# Tuning a minibinder for an anti-sigma regulatory factor

The target was an anti-sigma regulatory factor, a serine/threonine protein kinase from Desulfatibacillum.

Target sequence: MAVEIKLVVEADLKQVFLVGLAVNGICSHYPFTKLEGYLIETCVVEAVINVVKHAYEDPKGKELAVICRANKESMMFEVWDWGKGMDGLKPAALDFDPEDVTSLPESGMGLFIIQQVMDEVHYLSRDSKNVLTMTKKFTPQEPPHHAA

Starting binder: NLERKRDLFKRLEKLIRKFRKFIKKAEKRLEEIRERREEDDSEENRREEEKEEEKLERLEYTAERLSEAAELLSEMIDEEERRERRRRRRRRR

All structures and outcomes below are a model's predictions, plausible but not confirmed by experiment.

## Step 1: R58→E + L66→E

This pair ranked lower than the starting design, which remained the parent. Binder R58 had formed a salt bridge with target E46 and rested against target I49, while L66 only grazed target L39. The mutant could not be placed reliably. A glutamate facing E46 would plausibly be repelled, though either mutation could have contributed.

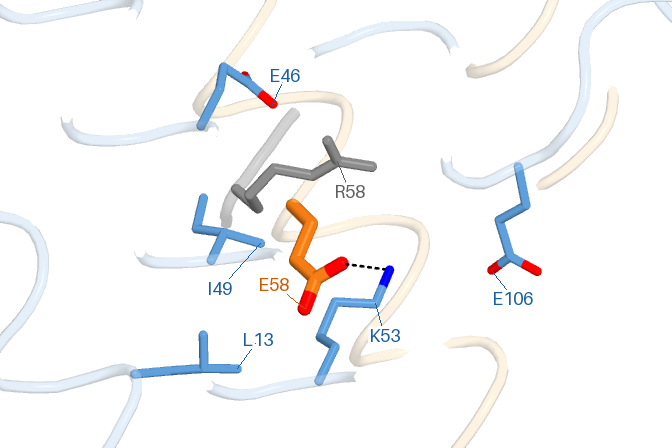
R58→E near target E46 and I49, with the old side chain in gray, the new one in orange and target residues in blue. Each close-up shows one of several predicted models, with close polar atoms joined by dashes; the description keeps to bonds found in a majority of the models.

## Step 2: R20→D + T62→R

The result was expected to be a much stronger binder and became the parent. Binder T62 had made a hydrogen bond to target E46. The longer, positive arginine formed a salt bridge there and also reached target I49, while binder R58 moved from I49 to target L13. Position 20 had no lasting target contact before or after, so R62 seemed the likelier source of the gain, although it was not tested alone.

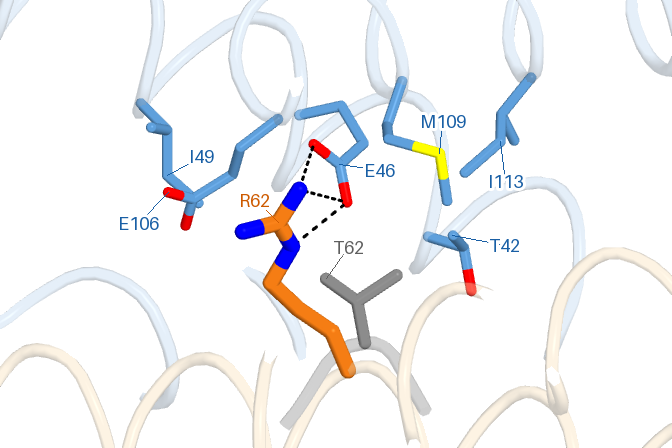
T62→R beside target E46 and I49.

## Step 3: F19→W + R65→Y

These two aromatic replacements ranked far lower and were dropped. In the parent, F19 lay against the hydrophobic target residues M109 and I113, while R65 leaned on target Y38 and paired with target E41. No dependable binding arrangement emerged for the mutant. Tyrosine cannot supply arginine's charge, and tryptophan may have been too bulky.

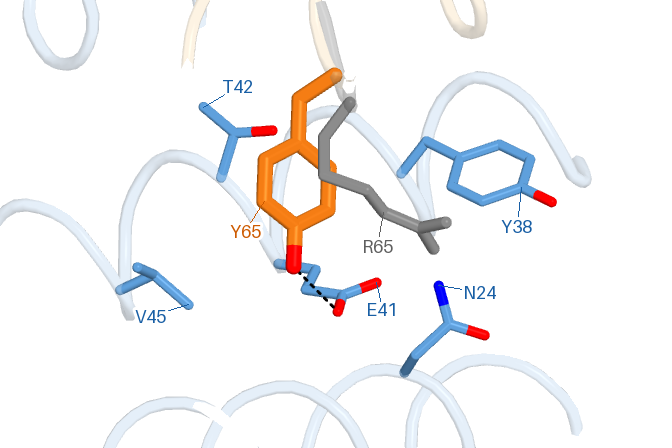
R65→Y near target Y38 and E41.

## Step 4: A69→K

A much weaker binder was predicted, so the parent stayed. Binder A69 had sat against target Y38, and with lysine there the model found no convincing complex. A long, charged side chain probably did not fit a space suited to a methyl group.

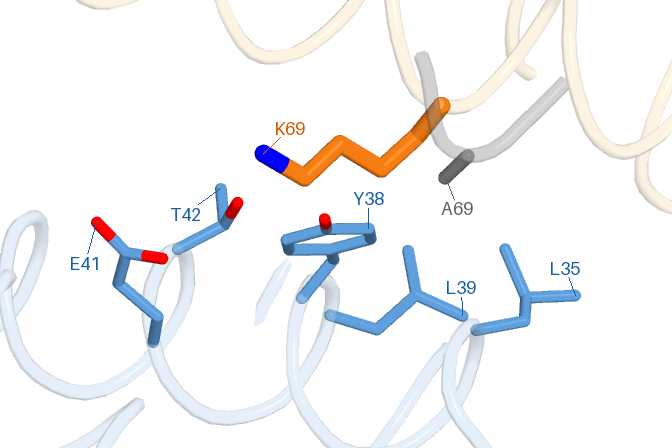
A69→K among target L35, Y38, L39 and T42.

## Step 5: R65→K

This mutation ranked far lower and was discarded. Lysine preserved the salt bridge to target E41 but lost contact with target Y38. Farther away, binder K18 let go of target V101 and L104, and binder K55 lost its salt bridge to target E106. Charge alone seemed insufficient at 65, perhaps because arginine's flat guanidinium group lies against an aromatic ring better than lysine's amine does.

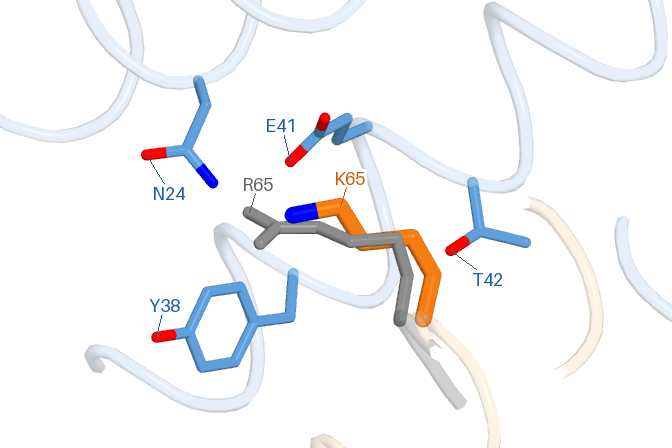
R65→K beside target Y38 and E41.

## Step 6: R58→L + R62→L

The double leucine mutant was expected to bind much more weakly and was not kept. Binder R58 had touched target L13, and R62 had engaged target E46 and I49. The mutant's position on the target was uncertain. Leucine might suit the hydrophobic neighbors, but it cannot pair with E46, a likely part of the cost.

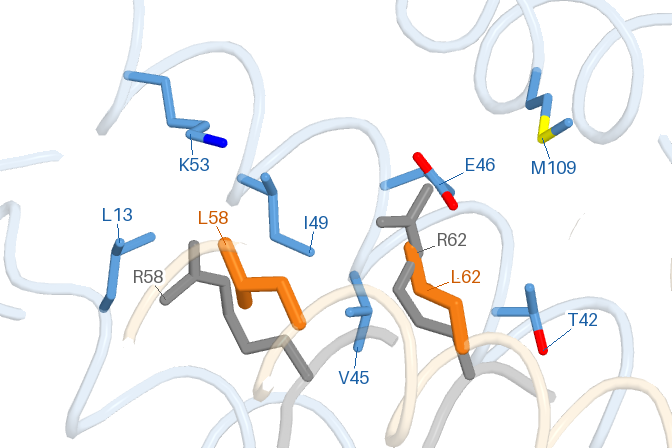
R58→L + R62→L near target L13, E46 and I49.

## Step 7: F22→L

Leucine ranked higher, and this design became the parent. Like phenylalanine, it contacted target E106 and M109, so the differences lay elsewhere on the first helix. Binder R11, L12 and K14 gained contacts with target F112, L39 and V101, respectively. Meanwhile, binder K18 lost a hydrogen bond to the backbone of V101, and F19 lost target I113. The smaller side chain may have let the helix settle more favorably.

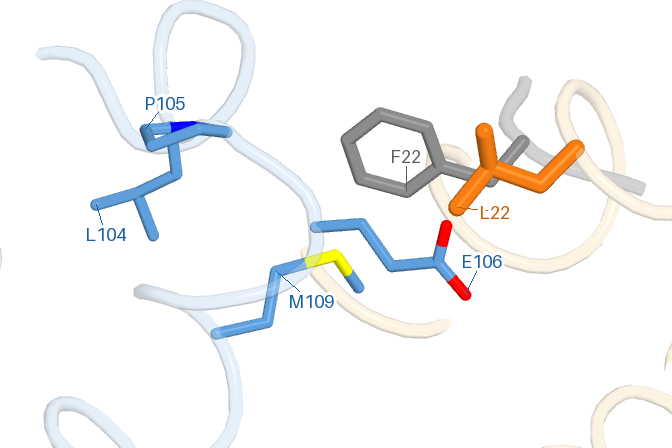
F22→L next to target E106 and M109.

## Step 8: L22→W + R65→K

This combination ranked far below the parent and was set aside. Binder L22 had touched target E106 and M109, and R65 had held target Y38 and E41, but the mutant could not be positioned with confidence. R65→K had already been costly alone, so the tryptophan's share was unclear.

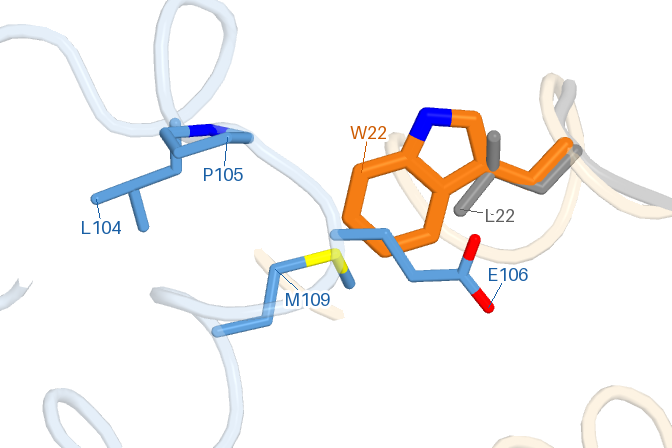
L22→W near target E106 and M109, with the variant laid onto the parent's pose.

## Step 9: L59→I + L66→F

The model pointed to a much weaker binder, and neither mutation was kept. Binder position 59 went from no stable contact to brushing target E106. At 66, leucine had rested on target T42, whereas phenylalanine reached target E46 and I113. Binder R62 came near the like-charged target K53, and L12, L15 and K18 on the binder's first helix each lost a contact. Despite some new contacts elsewhere, the ring may have disturbed the fit of both helices.

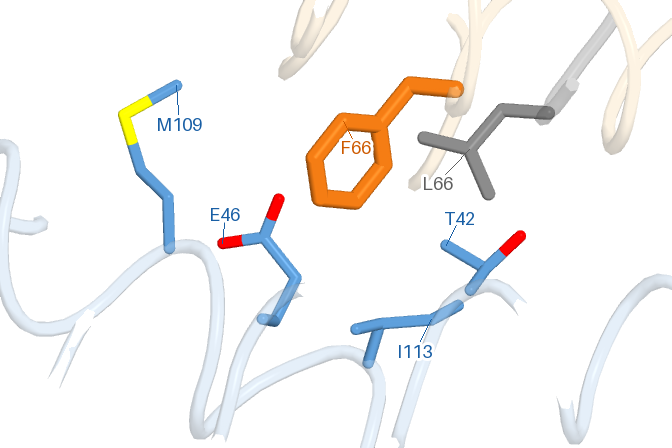
L66→F among target T42, E46 and I113.

## Step 10: R65→K

On the current parent, this mutation again ranked far lower, and arginine stayed. Lysine once more kept the salt bridge to target E41 and lost target Y38, while binder L12 lost target L39. New contacts from binder R62 and L66 did not compensate. The repeat supported the idea that position 65 needed to engage both the acid and the ring.

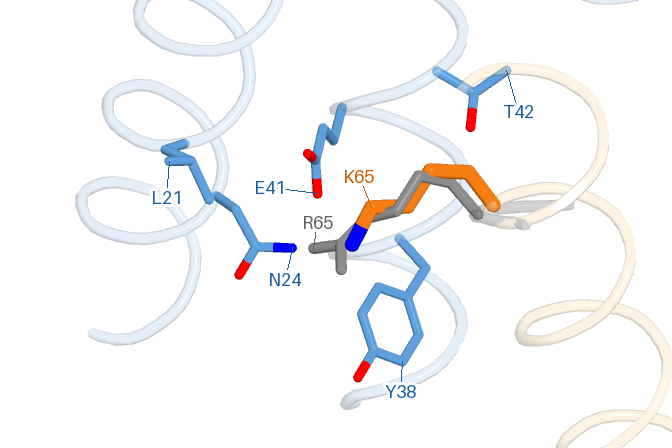
R65→K with target Y38, E41 and T42.

## Step 11: L15→M + E68→K

Expected to be a stronger binder, this design took over as the parent. Binder L15 had touched target V101, F112 and I113, whereas the flexible methionine lay against target M109 and F112. Position 68 contacted target Y38 both before and after. Methionine may have fitted the hydrophobic patch better, or lysine may have suited a surface carrying acids such as target E41, though it formed no salt bridge. Neither mutation was tested alone.

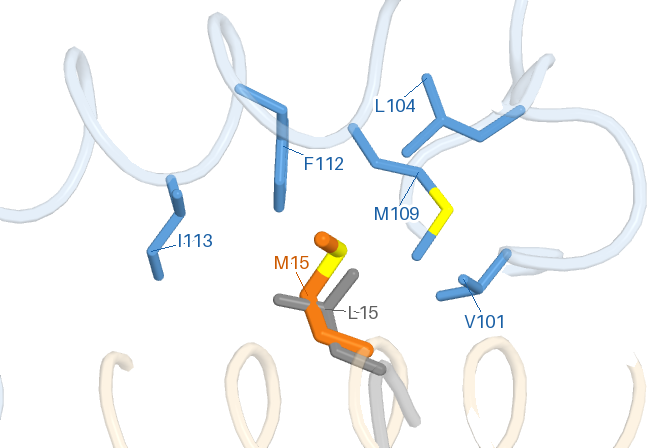
L15→M among target V101, M109, F112 and I113.

## Step 12: L22→W + E54→F

These mutations ranked much lower and were left behind. Tryptophan kept leucine's contacts with target E106 and M109 and added target P105. Phenylalanine still touched target K14 but could not replace the salt bridge that binder E54 had made with it. Binder R11 and L12 also lost packing against target Q116 and L39. The missing charge pair, the extra bulk at 22, or both could explain the drop.

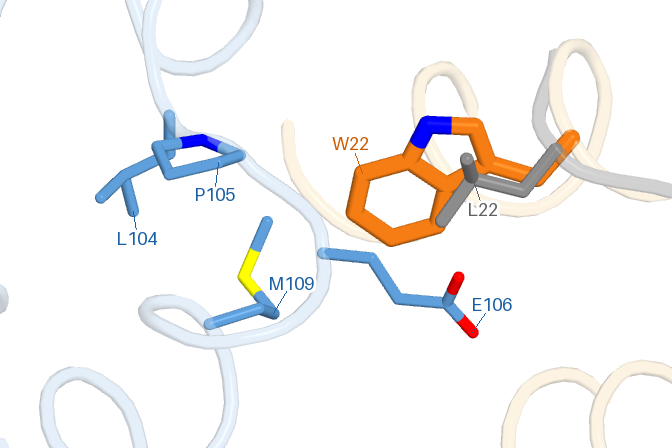
L22→W beside target P105, E106 and M109.

## Step 13: F19→N + K68→L

Much weaker binding was expected, and the parent was retained. The binder adopted a different pose. Where F19 had pressed against target M109, asparagine only skimmed target V101, and where K68 had rested on target Y38, leucine made glancing contact with Y38 and T42. Putting a small polar residue against a hydrophobic patch may have removed an anchor.

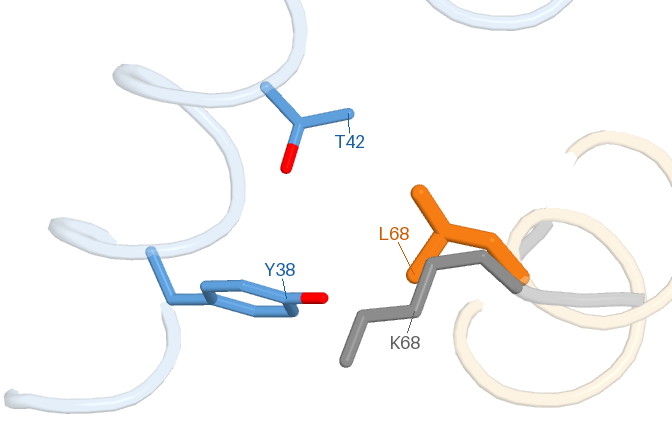
K68→L near target Y38 and T42, with the old binder laid onto the new pose.

## Step 14: L72→A

Alanine ranked far lower, so leucine remained. Binder L72 had spanned target K34, L35 and Y38, but alanine reached only L35. Elsewhere, some contacts were gained, but binder L22 lost target M109 and R58 approached the positive target K53. Leucine's hydrophobic reach probably helped hold this end of the second helix in place.

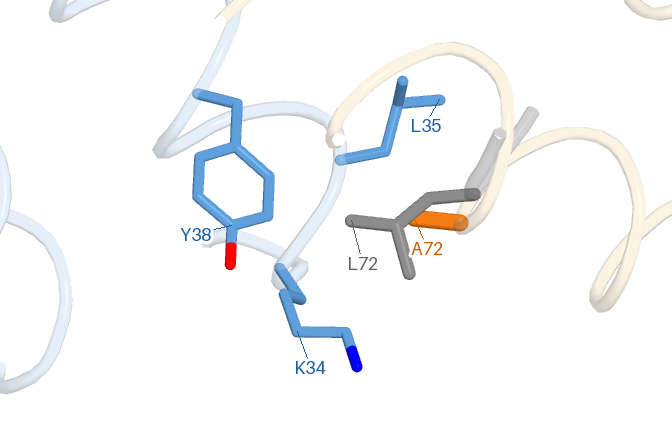
L72→A facing target K34, L35 and Y38.

## Step 15: Y61→F + L73→Y

This variant was predicted to be a far weaker binder and was dropped. Phenylalanine at 61 still met target F17 and V45, but without the hydroxyl it lost the hydrogen bond to target E41. Tyrosine at 73 touched target L35, as leucine had. The salt bridge between binder E54 and target K14 also disappeared. The hydroxyl was a reasonable suspect, though the larger residue at 73 could have mattered too.

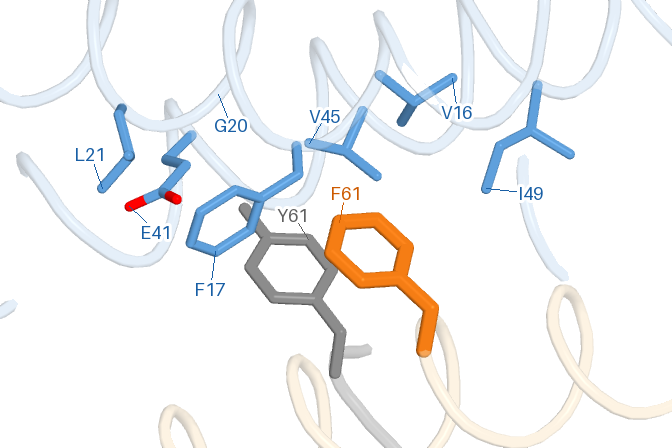
Y61→F near target F17, E41 and V45.

## Step 16: Y61→F + L72→A

Together these ranked far below the parent, which stayed in place. Binder F61 added contacts with target V16 and I49 but again lacked the hydrogen bond to target E41, while A72 scarcely reached target L35 and Y38. Since L72→A had been damaging alone, this step could not establish the cost of Y61→F.

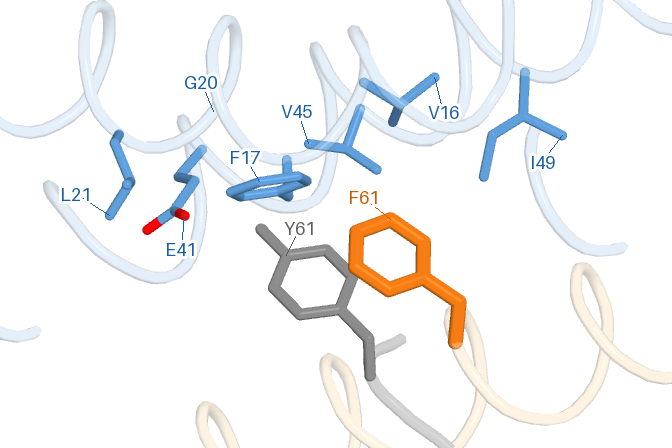
Y61→F among target V16, F17, E41, V45 and I49.

## Step 17: L8→P + F19→L

The pair was expected to make a much weaker binder and was not carried forward. The pose shifted: binder L8 had only brushed target L39 and Q116, whereas proline sat against target F112 and Q116. Position 19 traded target M109 for V101, and binder R11 lost its hydrogen bond to Q116. Proline may have distorted the first helix, and losing the ring at 19 may have loosened it.

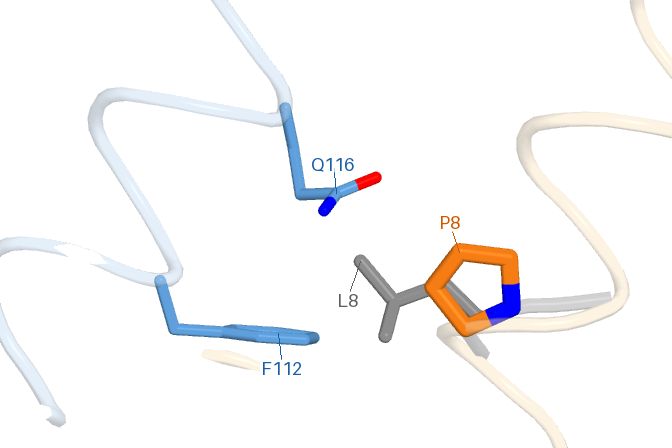
L8→P near target F112 and Q116, with the old binder laid onto the new pose.

## The final design

The best design came from step 11 and ranked far higher than the start. It carried L15→M + R20→D + F22→L + T62→R + E68→K.

Final binder: NLERKRDLFKRLEKMIRKFDKLIKKAEKRLEEIRERREEDDSEENRREEEKEEEKLERLEYRAERLSKAAELLSEMIDEEERRERRRRRRRRR

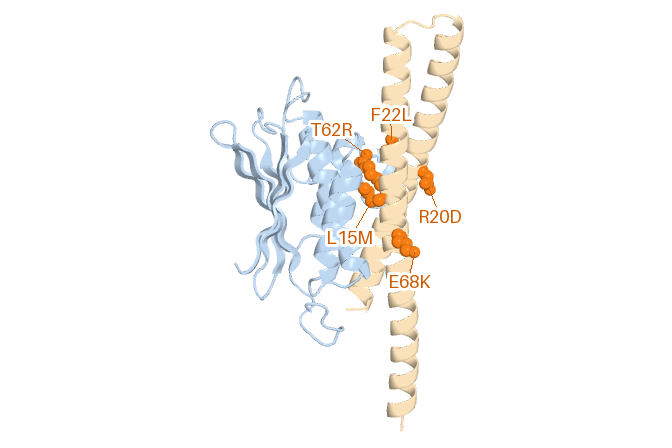
The final complex, with the target in pale blue, the binder in pale orange and side chains that differ from the start as orange spheres.

## What this target wants from a binder

On the binder's first helix, the predictions favored hydrophobic side chains against target M109 and F112: methionine at 15, phenylalanine at 19 and the medium-sized leucine at 22. Beside them, binder R11 hydrogen-bonded to target Q116, and K18 to the backbone of target T102 and L104.

On the second helix, they favored residues that combined packing with polar bonds. Arginine at 62 engaged target E46 and I49, and arginine at 65 engaged target E41 and Y38. Tyrosine at 61 covered target F17 and V45 while bonding to E41, and glutamate at 54 paired with target K14. Farther along, a small residue suited 69, and leucine suited 72.

The clearest mutations to avoid, each tested alone, were lysine at 65 or 69 and alanine at 72. Larger aromatics at 22 or 66, replacements for F19, loss of the Y61 hydroxyl, proline at 8 and removal of the charges at 54, 58 or 62 also appeared in designs predicted to bind more weakly, but only in pairs, so their individual costs remained uncertain.